Substitutions in a minibinder against an Ostreidae gamma-glutamylcyclotransferase family protein

The target was a gamma-glutamylcyclotransferase family protein from oysters (Ostreidae), or possibly one domain of it.

Target sequence: MYRIFVYGTLKNGQPNPFRLMDPGTGTTLFIGVGQTVEKYPLVIERSWNMPCLLHVPGTGWHVKGKIYDVDDEKMKFLDYFEDHPEMYTRTVISAEYTNSKDTQCSDSDSQSNAPKSKENKPNTRSECWCYFYNDRESVRDLPHIDVYDSKGDHGLEYDASIDAEFDEDKKS

Starting minibinder, 77 residues: GSSDFRVYRNDDGNVVIVDPKGRRVTLPREDALYLPAPVYAMIVRAAFRGLGTEPDEDLLRRLMRKARRVVRAREAQ

The predicted pose of the binder on its target:
Amino acid sequence: MYRIFVYGTLKNGQPNPFRLMDPGTGTTLFIGVGQTVEKYPLVIERSWNMPCLLHVPGTGWHVKGKIYDVDDEKMKFLDYFEDHPEMYTRTVISAEYTNSKDTQCSDSDSQSNAPKSKENKPNTRSECWCYFYNDRESVRDLPHIDVYDSKGDHGLEYDASIDAEFDEDKKS
Amino acid sequence: GSSDFRVYRNDDGNVVIVDPKGRRVTLPREDALYLPAPVYAMIVRAAFRGLGTEPDEDLLRRLMRKARRVVRAREAQ
């Protein structure tokens, strides 16, 4: 199993979450919600409205995201999905996650064994694979953000092809 | 119009893109289903550049939308 940190369109609530969770491309296990230990620039590229994380440690913000464990098959799929190493390069980073009792412990089936008498649940640190955008020069001057949200004033539609009408032009 | 590209799904379920001169590229259906927009656009551009056509960015976006719709249209009842 490989541990990965996801900050972009693969997160829940965006057009591609089924690609990460699809059992047809391998096994994925949700670990938690967290952030990067180092600061990194995260920007939204304007031509395609896509999130770009830049490997410039110490600049930007502690980027918020989700942590997953994936098998070898899923990792090969993610390399394909990210066009690694041409468009994105994966690198090991340090991430920390909070024990999110609501989201993680309520993964509806596996809780209820332990009473709620836990002590504390400080952030746990893990090394994670993370995909960084290669073409830093093309996005150099864009504003840095700490969390990607595909809706909002700063972002445009990432994928707007869903609601377009199917009628082909019939020139007769 | 006459300058439009055509996009359809062949019998194997793969995407065929035909330029105005009748030249064609066939791409796997999974590329349209799973690749992010910028990656798919780069693959389509490279394929037509090898044939002597270089679609601009607006055309690439349109071709992508058509390709995705063609492979996803099975959800229509």

The site combined aromatic and nonpolar target side chains (W48, M50, Y80, F81, M87, F166) with acidic ones (D83, D159). The binder met it with three helices and the loop between the first two. Every structure and outcome here was computed, and none was measured in an assay. Each trial made substitutions in the best binder so far, called the reference, and was compared with it.

Trial 1. Once A46R/R61K was in the sequence, predicted affinity was much higher. In binder helix 2, A46 had made no steady contact, whereas R46 formed a salt bridge with target D83 and packed against target E86. In helix 3, K61 kept the arginine's hydrogen bond to the target S47 backbone and its packing on target W48. A long cationic side chain reaching an acidic patch was the likelier cause, although neither substitution was tested alone. This design became the reference.

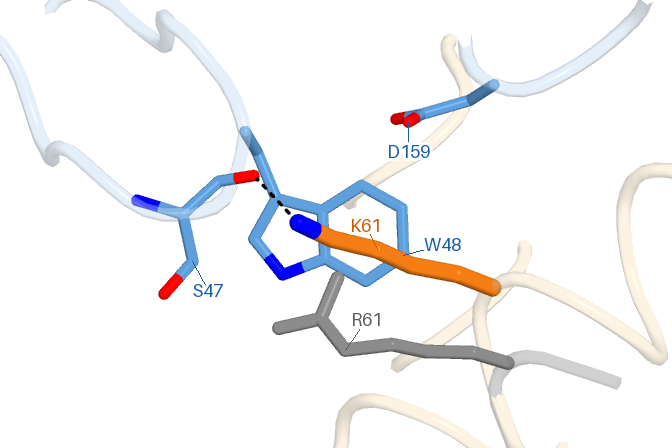
R61K beside target S47, W48 and D159, with the old side chain gray, the new one orange and target residues blue. These views use one predicted model apiece and draw its polar contacts as dashes; only those that persist from model to model count as bonds in the text.

Trial 2. With Y34M/I43K, computed affinity for the target increased. In binder helix 1, Y34 had made a backbone hydrogen bond to target R19, while M34 packed against target R19 and F77, a fit that its flexible side chain may have eased. In helix 2, I43 had rested on target D83, which K43 only grazed. Both substitutions were carried forward.

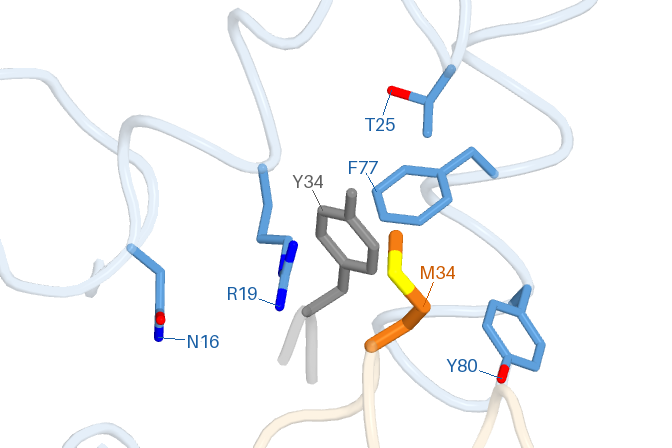
Y34M near target R19, F77 and Y80.

Trial 3. D31S/P38T greatly weakened predicted affinity. Binder D31, in helix 1, had packed on target Y80 and made two kinds of hydrogen bond to it, of which serine kept only the backbone one. In helix 2, T38 kept the proline's contacts with target W48 and M50 and added Y158. However, the pose shifted, and binder A37, V39 and M42 lost their packing on target W48, D83 and M87, respectively. The reference was retained.

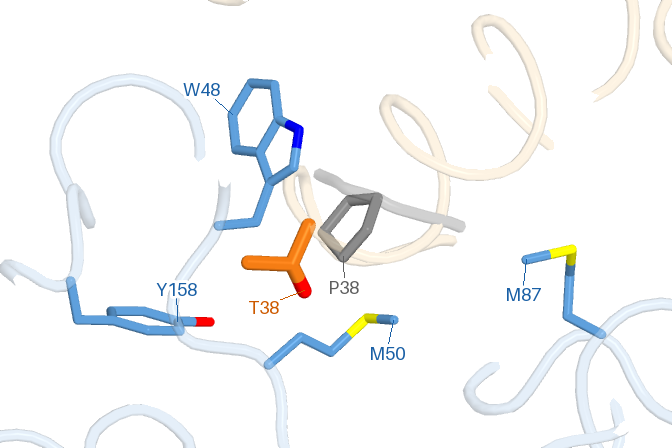
P38T among target W48, M50, M87 and Y158.

Trial 4. D31E/L33F rendered the binder far less sticky toward the target in the model. E31 still packed on and hydrogen-bonded to target Y80 but lost the backbone hydrogen bond. F33, also in helix 1, made the same backbone bond to target R19 as leucine, so its ring added no contact. These small differences did not fully explain the large drop, and the pair was discarded.

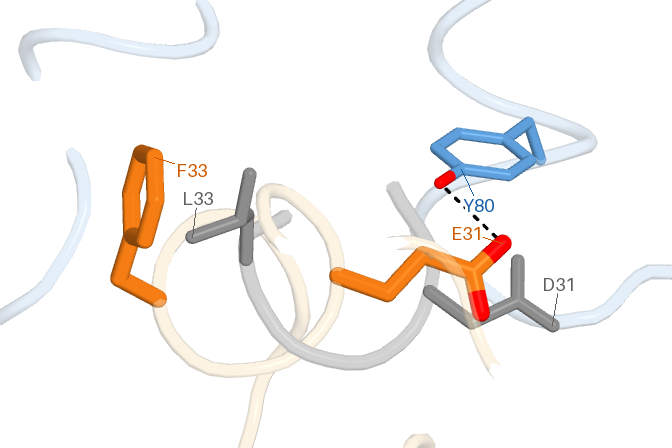
D31E/L33F with target Y80.

Trial 5. V39L/M64Y was predicted to come out far behind the reference. In binder helix 2, V39 had packed on target D83 and M87, and the longer leucine exchanged D83 for F81. In helix 3, M64 had packed on target I162, whereas tyrosine found no steady partner. Either larger side chain may have fitted poorly, and neither was kept.

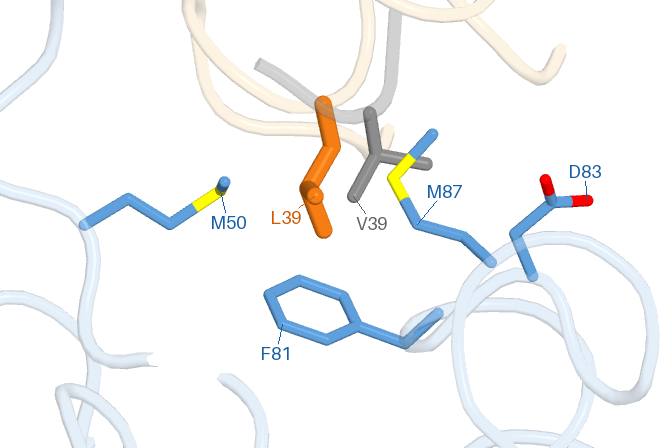
V39L among target M50, F81, D83 and M87.

Trial 6. Once V39F/R72E was introduced, expected affinity was much lower. F39 touched target F81, E82, M87 and Y88 but, like leucine, lost D83, suggesting that a compact side chain suited this position better than a wider reach. In binder helix 3, R72 had lacked a steady contact, and glutamate placed a negative charge near target E165, where repulsion was plausible. The reference stood.

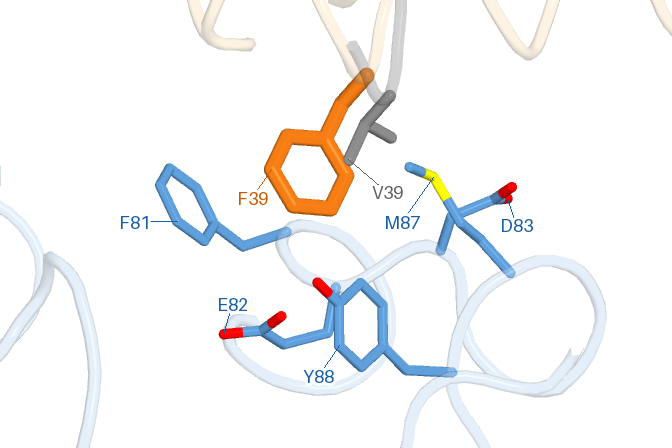
V39F among target F81, E82, D83, M87 and Y88.

Trial 7. With D31N/R72Q, predicted affinity decreased. Asparagine matches aspartate in size but lacks its charge, and it kept the packing and one hydrogen bond with target Y80 while losing the backbone bond. Binder position 72 had no steady contact before or after. A new salt bridge from binder K43 to target D83 did not compensate, and the pair was dropped.

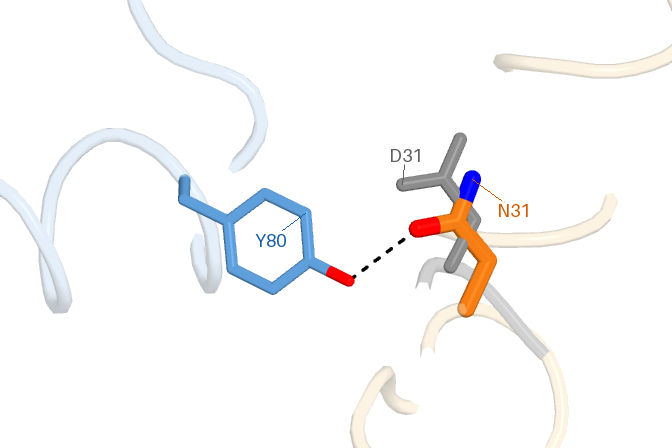
D31N beside target Y80.

Trial 8. R46V/R68L sharply weakened computed affinity. Binder R46 had formed a salt bridge with target D83, and R68, in helix 3, had formed one with target D163. Neither nonpolar replacement made a steady contact, and the pose shifted. Removing two charge pairs from an acidic surface probably accounted for the loss, so both arginines stayed.

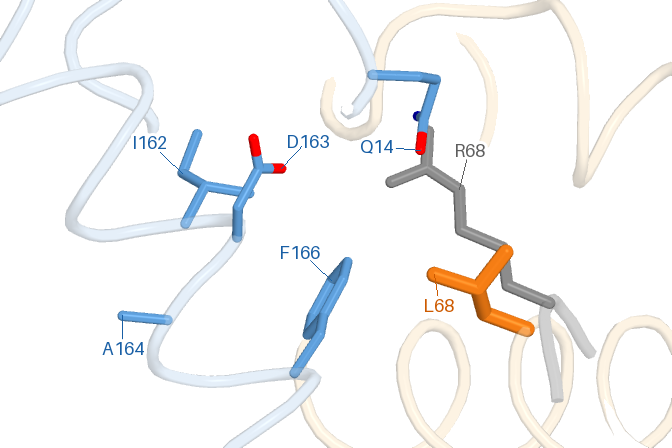
R68L near target I162, D163 and F166.

Trial 9. E57V/M64V made the binder stickier toward the target, according to the prediction. In binder helix 3, E57 had hydrogen-bonded to target S47 and W48 but lay close to the like charge of target E45. Valine removed that charge and packed on W48, while V64 gave up the methionine's contact with target I162. The pose shifted, and relief of repulsion may have outweighed the lost contacts. This design became the reference.

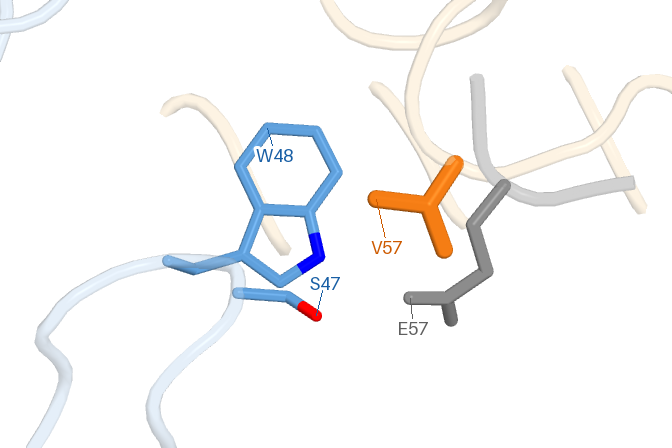
E57V beside target S47 and W48.

Trial 10. V57W/K61L fell far behind the reference in predicted affinity. Tryptophan packed on target W48 as valine had, gaining no partner for its bulk. L61 packed on target W48 and I162 but could not supply the lysine's hydrogen bond to the target S47 backbone. That lost bond, crowding around W48, or both could have been responsible. Neither substitution was kept.

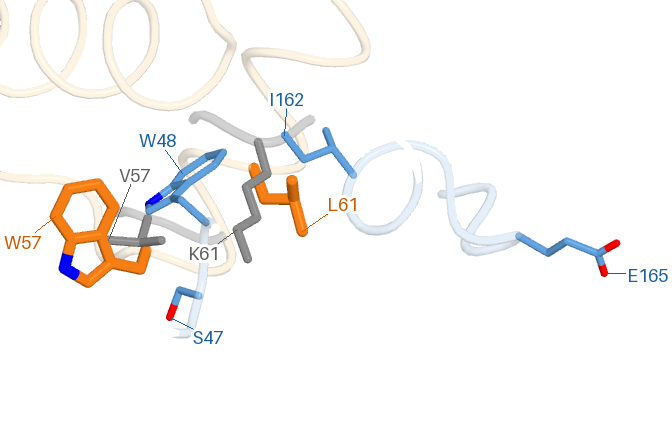
V57W/K61L near target S47, W48, I162 and E165.

Trial 11. Once P36L/V57I was in place, predicted affinity was much lower, and the complex could not be modelled with confidence. Binder P36, in the loop before helix 2, had packed on target F81, and V57 on target W48. The rigid proline may have shaped the loop, but no reliable new contacts were available to check this. The reference was unchanged.

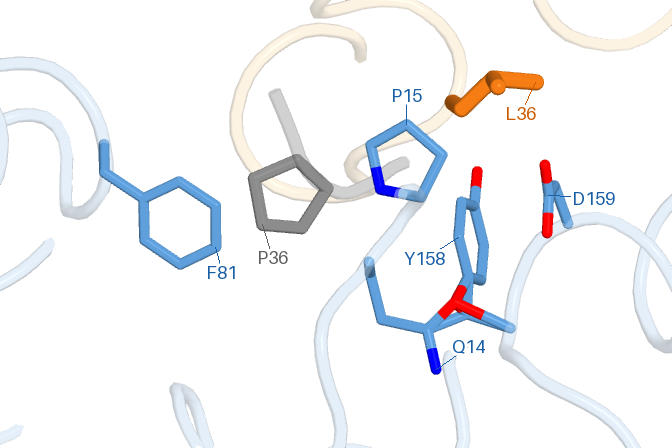
P36L near target F81, Y158 and D159, with the variant laid onto the earlier design's pose.

Trial 12. With L35F/R68H, expected affinity decreased greatly. In the binder loop, phenylalanine packed on target Y80 and F81 just as leucine had. R68 had only brushed target D159 in this reference, and H68 only brushed target I162, while binder R65 lost its packing on I162. The contacts offered little explanation for so large a loss. The pair was discarded.

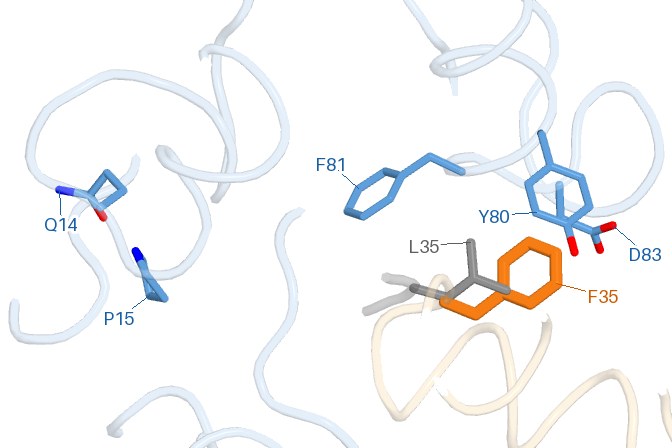
L35F near target Y80, F81 and D83.

Trial 13. M34W/R46H weakened modelled affinity by a wide margin. W34 made a backbone hydrogen bond to target R19 but, like the original tyrosine, lacked the methionine's packing on target R19 and F77. The shorter, largely neutral H46 lost the salt bridge to target D83. The pose shifted, parting binder P38 from target M50 and binder V57 from target W48. The reference was retained.

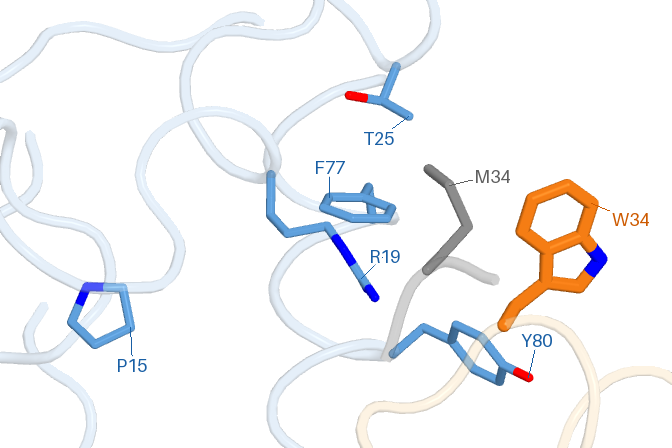
M34W near target R19, F77 and Y80.

Trial 14. E30K/D31E left the binder far less sticky in the prediction. Position 30, in binder helix 1, made only marginal contact with target Y80 with either charge. E31 packed on Y80 but lost the aspartate's hydrogen bond, suggesting that the extra methylene misplaced the carboxylate. Neither substitution was carried forward.

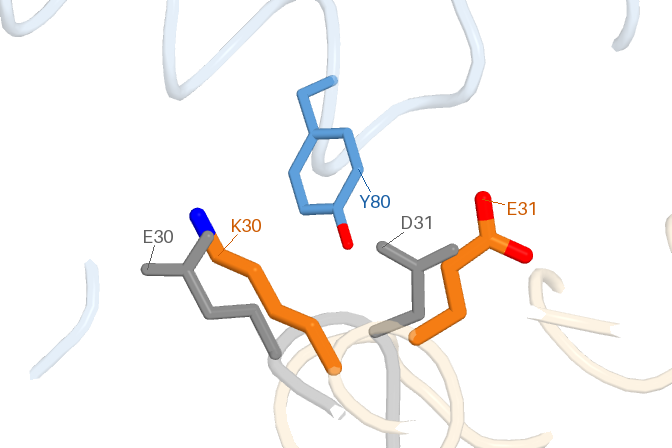
E30K/D31E with target Y80.

Trial 15. R46Q/R65G was computed to come out behind the reference. Neutral Q46 lost the arginine's contacts with target D83 and E86. In binder helix 3, R65 had packed on target I162 and D163, whereas glycine only skimmed target I162 and F166 and may also have loosened the helix. Binder V57 no longer packed on target W48, and the pair was dropped.

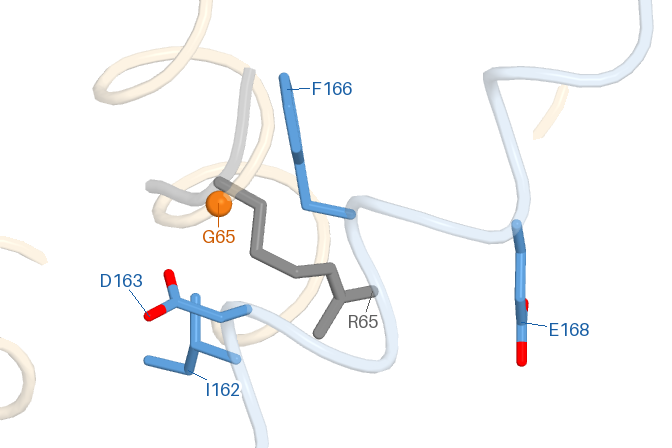
R65G near target I162, D163, F166 and E168.

Trial 16. Once L35Y/P38M was introduced, computed affinity was much lower. Y35 kept the leucine's contacts with target Y80 and F81, and M38 kept target W48 and M50 but lost Y158. As with threonine at position 38, the pose shifted and binder A37 left target W48, suggesting that proline helped seat helix 2. Binder L33 and M34 also lost contacts with target R19. The reference stood.

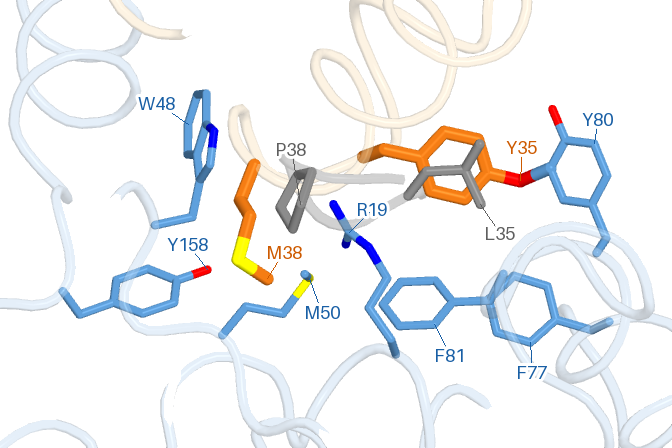
L35Y/P38M among target W48, M50, Y80, F81 and Y158.

Trial 17. With L35E/R68H, predicted affinity decreased. Glutamate kept target Y80 but lost F81, consistent with a charged group suiting that aromatic surface poorly. H68 packed on target I162 in place of the arginine's faint contact with target D159. The loss was smaller than in trial 12, which shared R68H, so phenylalanine appeared more costly than glutamate at position 35. The pair was not kept.

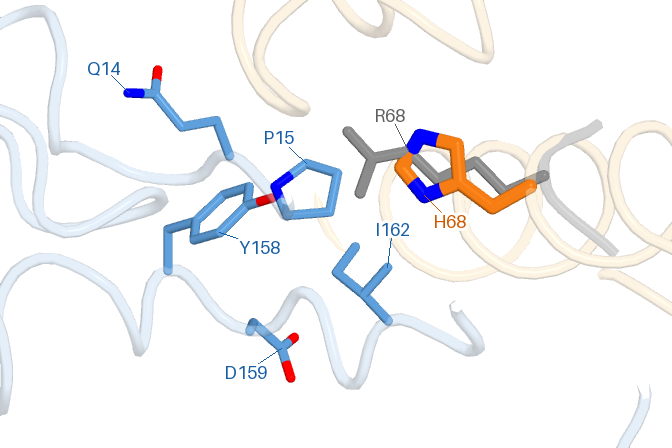
R68H near target Y158, D159 and I162.

The best design was that of trial 9, which carried Y34M/I43K/A46R/E57V/R61K/M64V. Its interface was modelled with confidence, and its predicted affinity was far above that of the start.

Final sequence: GSSDFRVYRNDDGNVVIVDPKGRRVTLPREDALMLPAPVYAMKVRRAFRGLGTEPDVDLLKRLVRKARRVVRAREAQ

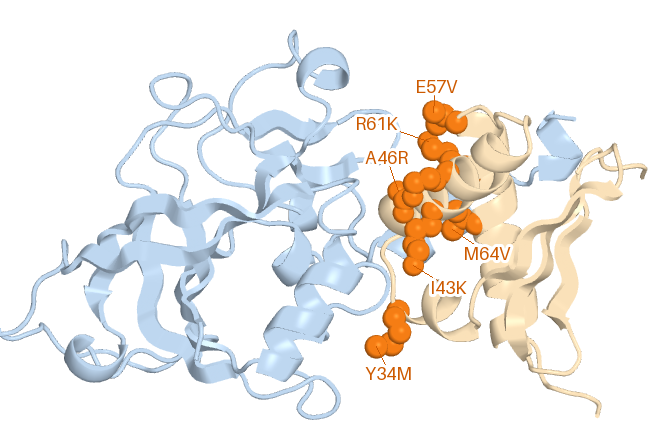
The whole final complex, with the target pale blue, the binder pale orange and side chains that differ from the start as orange spheres.

The predictions favored a closely fitted nonpolar center with positive charge around it, although paired substitutions left individual preferences as inferences. Target W48 was covered by binder A37, P38, A41, V57 and L60, with K61 also bonding to the target S47 backbone. Target Y80 and F81 were best served by binder D31, L35 and P36, target R19 and F77 by a flexible M34, and target M87 by a compact V39 alongside M42. At the acidic rim, binder R46, R62 and R72 paired with target D83, E168 and D163, respectively, and binder R65 packed on target I162 and D163. The predictions argued against bulkier side chains at binder positions 34, 35, 39 and 57, acidic residues facing target E45 or E165, and replacing binder D31, R46, R68 or either interface proline.